A tyrosine on a helix stands out among the lysines and arginines at this site on the target, the protein component of ribonuclease P. The binder is a nanobody.

Target: MLNRMFRISKSKDYQHTYRNGLKIPGKYLIAYISANGMGKNRFGVVASKKVGNAVKRNKAKRRLRAIARESQGKLSQGHDIVMIARQSMVGADYNRIEKDFYTVMKKARLC

Starting binder: QVQLVESGGGSVQAGGSLRLSCAASGRTSSIDAMAWFRQAPGKERENVAVILLIDGKTYYAESVKGRFTISRDNAKNTVYLQMNSLKPEDTAVYYCAADENEFPLRYGGNNADYWGQGTQVTVSS

Folding the sequences together gives this model.
Amino acid sequence: MLNRMFRISKSKDYQHTYRNGLKIPGKYLIAYISANGMGKNRFGVVASKKVGNAVKRNKAKRRLRAIARESQGKLSQGHDIVMIARQSMVGADYNRIEKDFYTVMKKARLC
Amino acid sequence: QVQLVESGGGSVQAGGSLRLSCAASGRTSSIDAMAWFRQAPGKERENVAVILLIDGKTYYAESVKGRFTISRDNAKNTVYLQMNSLKPEDTAVYYCAADENEFPLRYGGNNADYWGQGTQVTVSS
């Protein structure tokens, strides 16, 4: 479970990231990334109704949160990172989603 | 690929009404949200109204609430903006926009996956 200290929790911070952030699409996720002026990265995870029912959406979100948690220490700090789970995540292998995450982070120059 | 074509722009006196249309064509089944933006001379483009295509929920900028209504006709892949009680401050180029994800537009984002070319609206005093 991603620690609350590393979560984007306020609607205004999601709004700021969507308005000002760099959009980087991946195969399994889309990231919006903005500088946050803090000494740490924070993550937001969302899944649209296209992913499926609540069970499928919660699973997709848990997998992205797990990947984000394991990325601590591997990324440049100081960014708010909103990740949108894509429908393609459904039934996809965890390792492929993780690889896609790091491809997206590399494009954003966070690793 | 989605193409968006706006129509219905023009000149009107203050207090008048206009209805803008945005026809979407191409791979429209992938679109989750559509929106209207506007850009007045010397100002940044602003999100004016959003409609979510799955459930029809709508969102508006405070400056247009109660005066503007976004709606759609699924059969024609067309989104409308009904603009009533127009003010000179509403003068702008109005752009239709669409996004494959609801969240950026729903939260007032200033960018989208697809854009129309815009239609001029001029409100004279």

Every structure and outcome here comes from comparing computed models, with nothing measured. Numbering runs sequentially along each chain rather than by an antibody scheme, and all changes are in the binder.

Q: What do G108Q and N110E, both in CDR3, do to the starting design?

A: Predicted affinity is lower. Glu110 gains a salt bridge to target Arg19, but position 108 loses its backbone hydrogen bond to that arginine. Glycine may allow a backbone shape that glutamine disfavors.

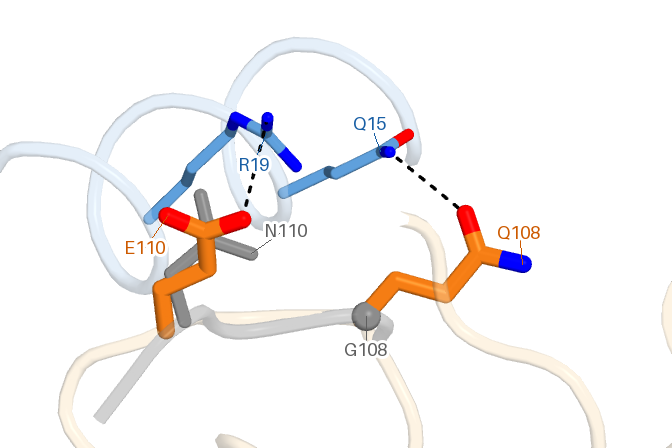
G108Q and N110E near target Gln15 and Arg19, with old side chains gray, new ones orange and target residues blue. Only one of the repeated predictions is pictured each time, with dashes for its possible hydrogen bonds; only those that persist from model to model count as bonds in the text.

Q: What about L53W in CDR2, with E100Y and Y107S in CDR3?

A: Predicted affinity is far lower. Leu53 had no stable contact, Glu100 bonded to target Lys50, and Tyr107 met target Gln15 and Tyr18. The variant cannot be placed reliably, so contacts offer no explanation.

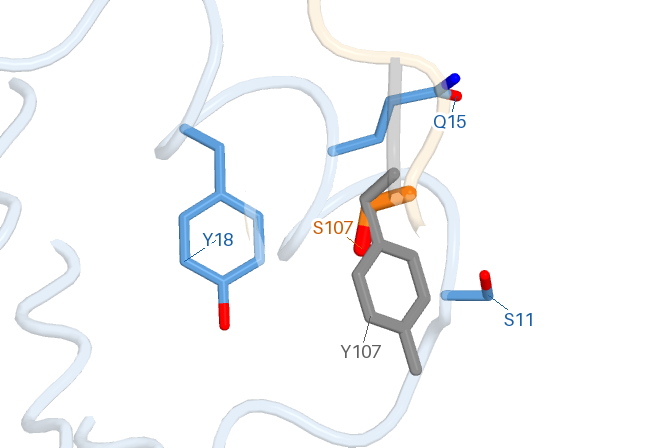
Y107S beside target Ser11, Gln15 and Tyr18.

Q: How does Y107S fare with I31T in CDR1?

A: Predicted affinity is higher, and both changes are kept. Ser107 still rests against target Tyr18 but loses the bond to Gln15, while Thr31 grazes target Lys50. Binder Asp99 and Glu100 gain salt bridges to target Lys23 and Arg86, so CDR3 may settle into better charge pairing.

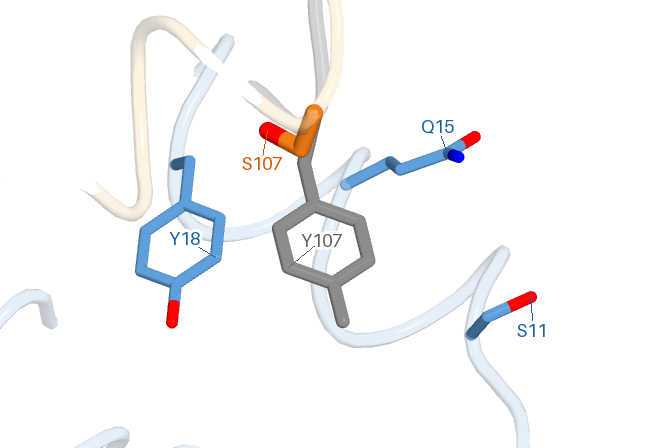
Y107S with target Ser11, Gln15 and Tyr18.

Q: Building on that, what follows from I54S in CDR2 with E100Y?

A: This round gives far lower predicted affinity. Ile54 lay against target Lys49 and Lys50, and Glu100 paired with target Arg86. Removing that charge may hurt, but there is no dependable model of the new complex.

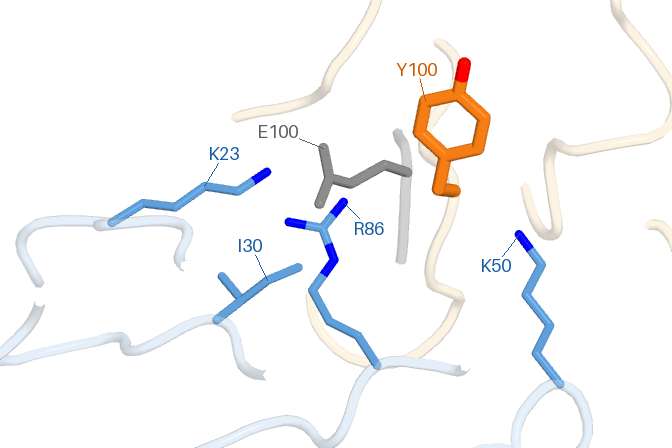
E100Y among target Lys23, Ile30, Lys50 and Arg86.

Q: What happens with I54W and, in CDR3, P104I?

A: Predicted affinity ends up much lower. Ile104 meets target Tyr18 and Tyr32 as proline did, but lacks the ring that may brace the loop. Trp54 touches target Lys49 without reaching Lys50. That same Lys49 loses its salt bridge to binder Asp55 and finds binder Lys57 nearby, possibly repelling it.

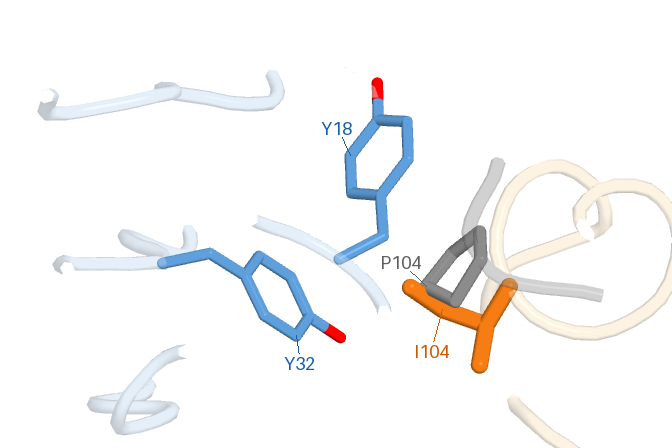
P104I beside target Tyr18 and Tyr32.

Q: And the CDR3 pair D99H and N101Q?

A: Predicted affinity is far lower, with no trustworthy placement. Asp99 paired with target Lys23, and Asn101 leaned on target Ile84. Mostly neutral histidine is probably a poor substitute in a salt bridge.

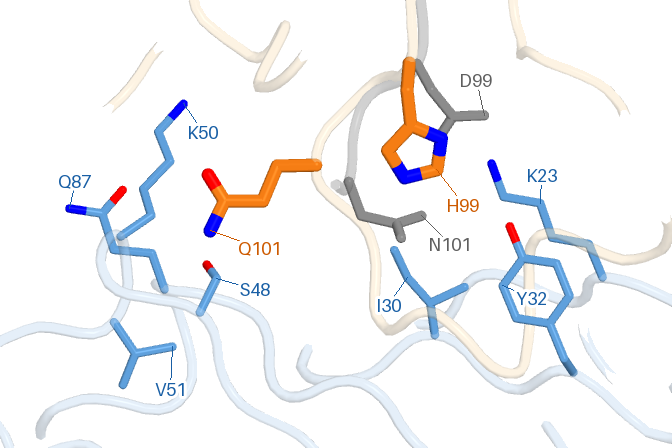
D99H and N101Q overlaid on the earlier pose, near target Lys23, Ile30 and Ser48.

Q: What if CDR3 takes E100Q and D113Y?

A: Much lower predicted affinity results. The acids that paired with target Arg86 and Lys23 both become neutral, a plausible cost on this basic surface, though the new geometry is uncertain.

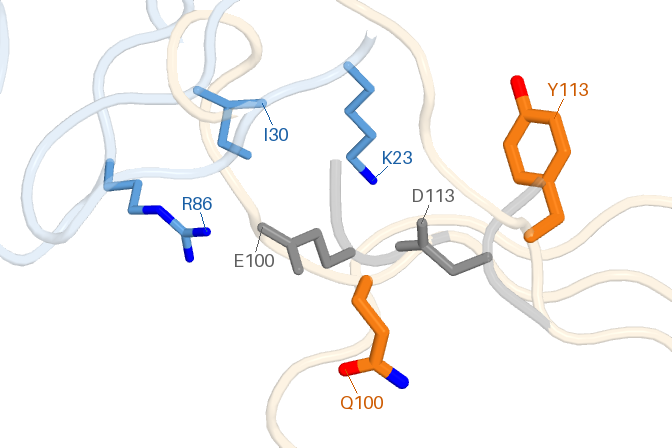
E100Q and D113Y overlaid on the earlier pose, near target Lys23, Ile30 and Arg86.

Q: How does I54S do alongside D113E?

A: Predicted affinity is higher, making this the best design so far. Local contacts do not explain it: Ser54 only brushes target Lys49, and Glu113 loses the bridge to target Lys23. The gain may lie elsewhere, as binder framework Glu44 pairs with target Arg19 and binder Asn101 hydrogen-bonds to target Ser48.

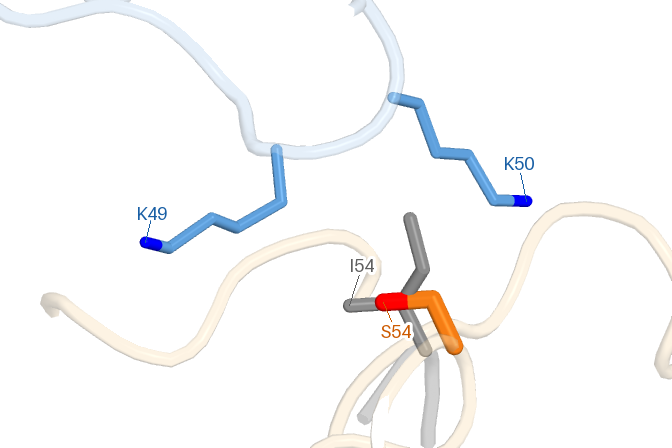
I54S beside target Lys49 and Lys50.

Q: What comes of P104A and S107P in CDR3?

A: They leave predicted affinity far lower. Ala104 only skims target Tyr32, where proline sat snugly. Pro107 gives up serine's contacts with target Gln15, Tyr18 and Arg19. Proline has no backbone NH and restricts the chain, so moving it may distort the loop.

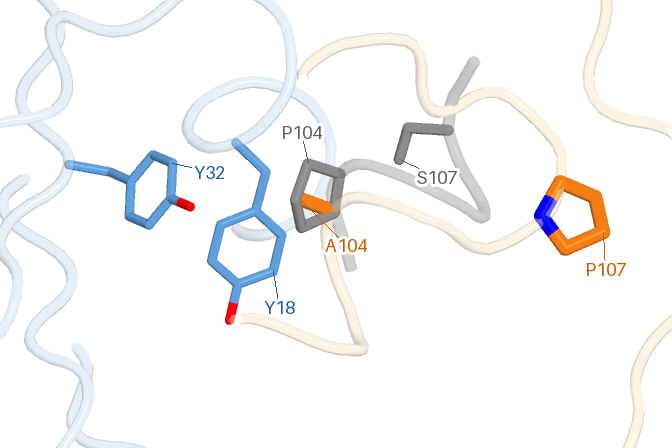
P104A and S107P near target Tyr18 and Tyr32, with the old binder overlaid on the new pose.

Q: What about L52V in CDR2 with E100Y?

A: Predicted affinity is lower. Val52, like leucine, hardly reaches target Lys49. Tyr100 trades a salt bridge for contact with target Ile30, Ser48, Lys50 and Arg86, plus a hydrogen bond to the Gln87 backbone. Binder Asn101 and Asn111 each lose a hydrogen bond, which may help offset that gain.

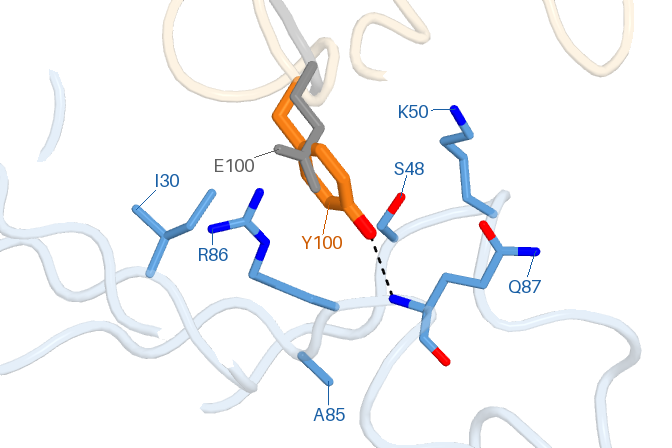
E100Y among target Ile30, Ser48, Lys50, Arg86 and Gln87.

Q: What do two added acids, L52D in CDR2 and G109D in CDR3, bring?

A: Predicted affinity is much lower, and the binder's position is unresolved. The old residues only grazed target Lys49 and Arg19, respectively. Putting acids near basic residues is apparently not enough.

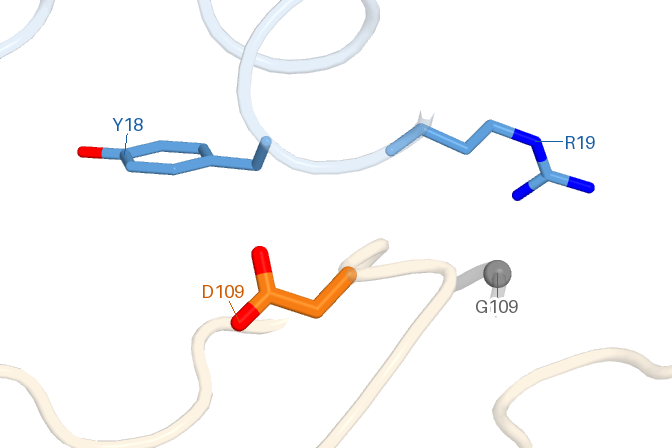
G109D overlaid on the earlier pose, near target Tyr18 and Arg19.

Q: How do N101V and N111L in CDR3 turn out?

A: Far lower affinity is predicted, without a reliable structure. Asn101 bonded to target Ser48, and Asn111 to the backbone of target Tyr18 and Gly21. Hydrocarbon side chains cannot make such bonds, which may explain the loss.

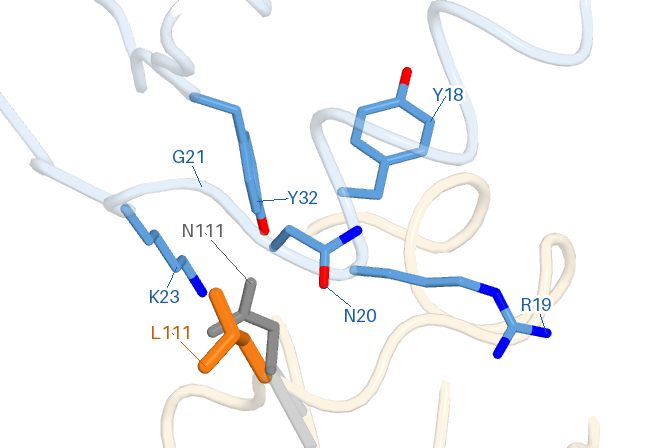
N111L near target Tyr18, Gly21, Lys23 and Tyr32.

Q: What happens when L52N and E100Y come with the reversal E113D?

A: Predicted affinity is far higher, and all three carry forward. Asn52 settles against target Lys49, and Asp113 restores the bridge to target Lys23, suggesting the shorter acid fits there. Tyr100 replaces glutamate's salt bridge with the same spread of contacts it made alongside Val52, now adding target Ile84. Because E100Y also appears in losing rounds, its value probably depends on its companions, and no single change can take the credit.

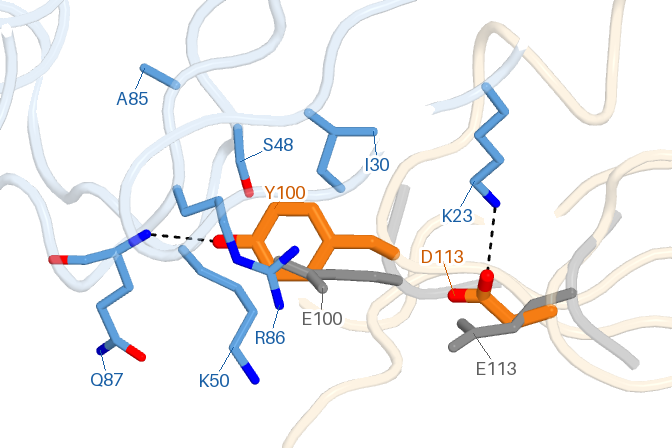
E100Y and E113D with target Lys23, Ile30, Lys50, Arg86 and Gln87.

Q: From there, what do S29F in CDR1 and F103H and S107Y in CDR3 do?

A: Predicted affinity comes out lower. Phe29 retains a backbone bond to target Lys50. His103 keeps phenylalanine's contacts with target Tyr18 and Val46 and adds a hydrogen bond, but may be too polar here. Tyr107 reaches target Ser11 while losing the bond to Arg19, another possible cost.

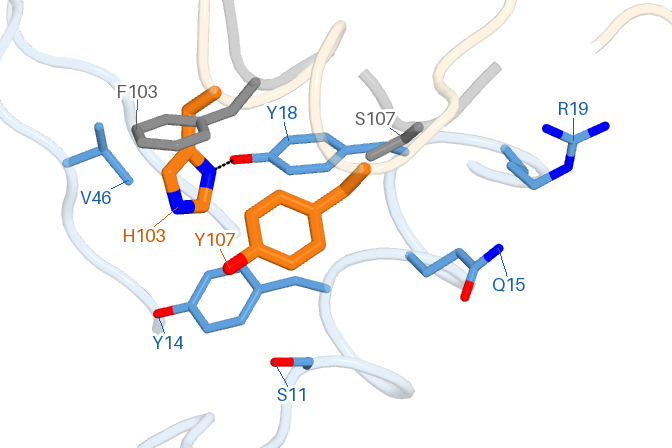
F103H and S107Y near target Gln15, Tyr18, Arg19 and Val46.

Q: What if Y100T and N101Y shift the tyrosine along CDR3?

A: The shift makes predicted affinity far lower. Thr100 holds none of tyrosine's contacts. Tyr101 covers target Ile30, Ser48 and Ile84 but misses Lys50, Arg86 and Gln87, so it seems only a partial replacement.

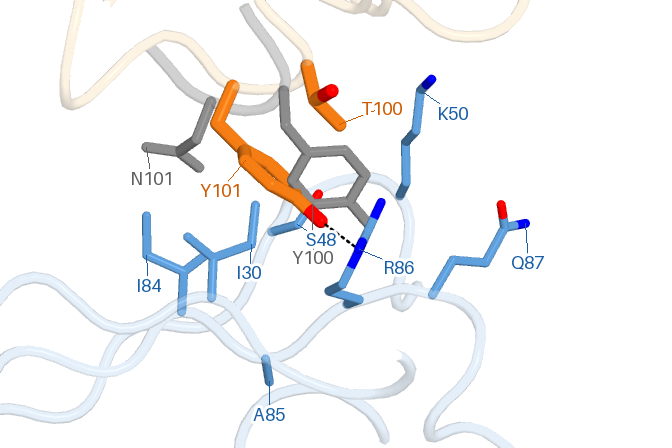
Y100T and N101Y among target Ile30, Ser48, Ile84 and Arg86.

Q: And D99G, Y100M and A112I, all in CDR3?

A: Predicted affinity is much lower. Gly99 loses the bridge to target Lys23, and Ile112 loses alanine's faint touch on it. Met100 retains only target Ile30. Lost charge pairing and lost ring packing probably both contribute.

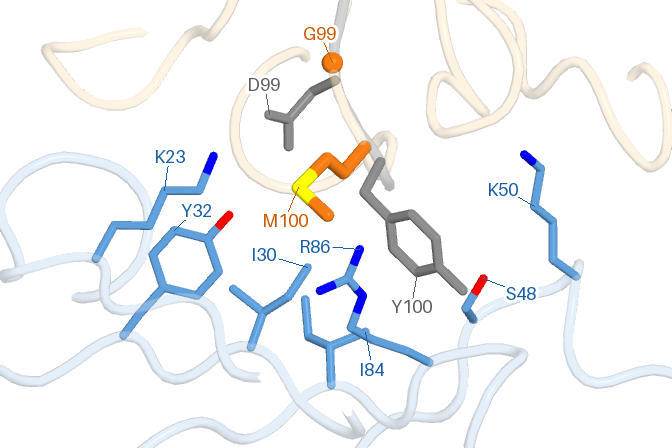
D99G and Y100M near target Lys23, Ile30, Ile84 and Arg86.

Q: What do the larger CDR3 side chains of Y100W and N111Q bring?

A: Predicted affinity is far lower. Trp100 still meets target Ile30, Lys50 and Arg86 but loses Ser48, Ile84 and the Gln87 bond. Gln111 keeps a bond to target Tyr18 and exchanges Lys23 for Gly21. Exact size and shape seem to matter at one or both positions.

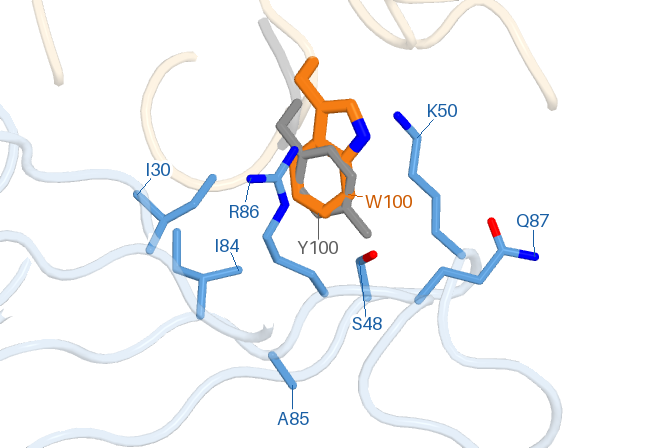
Y100W among target Ile30, Lys50, Ile84, Arg86 and Gln87.

The best design overall carries I31T, L52N, I54S, E100Y and Y107S, and its predicted affinity is far higher than at the start, with a confidently modelled interface.

Final binder: QVQLVESGGGSVQAGGSLRLSCAASGRTSSTDAMAWFRQAPGKERENVAVINLSDGKTYYAESVKGRFTISRDNAKNTVYLQMNSLKPEDTAVYYCAADYNEFPLRSGGNNADYWGQGTQVTVSS

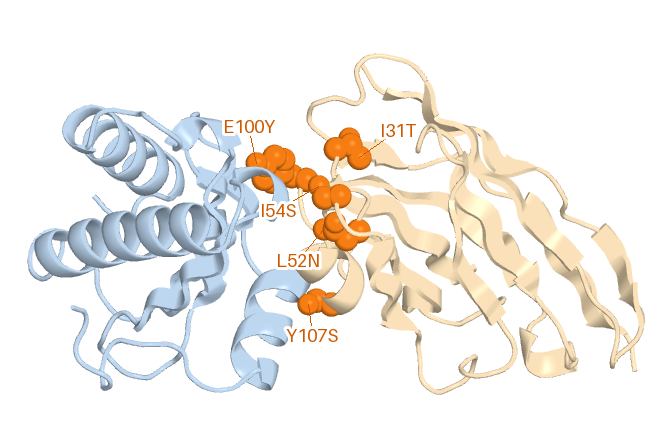
The final complex, with the target pale blue, the binder pale orange and side chains that differ from the start as orange spheres.

The predictions favor a binder whose CDR3 covers the target's nonpolar patch. Binder Phe103 and Pro104 lay their rings against target Tyr18 and its neighbors. Tyr100, in company with Asn52 and Asp113, spans target Ile30, Ile84 and Arg86 and bonds to the Gln87 backbone. Compact binder residues complete the fit: Asn101 against target Ile84, Ser107 and Gly108 bonding to target Arg19, and Asn111 to target Tyr18 and Lys23.

Around this center, the models favor well-placed acids: binder Asp99 and Asp113 for target Lys23, Asp55 and Glu102 for target Lys49, and Glu44 for target Arg19. They disfavor designs that remove the Lys23 partners, replace the binder's Pro104 or its asparagines at 101 and 111, give side chains to its Gly108 or Gly109, or swap out Tyr100 once it fits. Since changes always come in groups here, each caution about a single position remains an inference.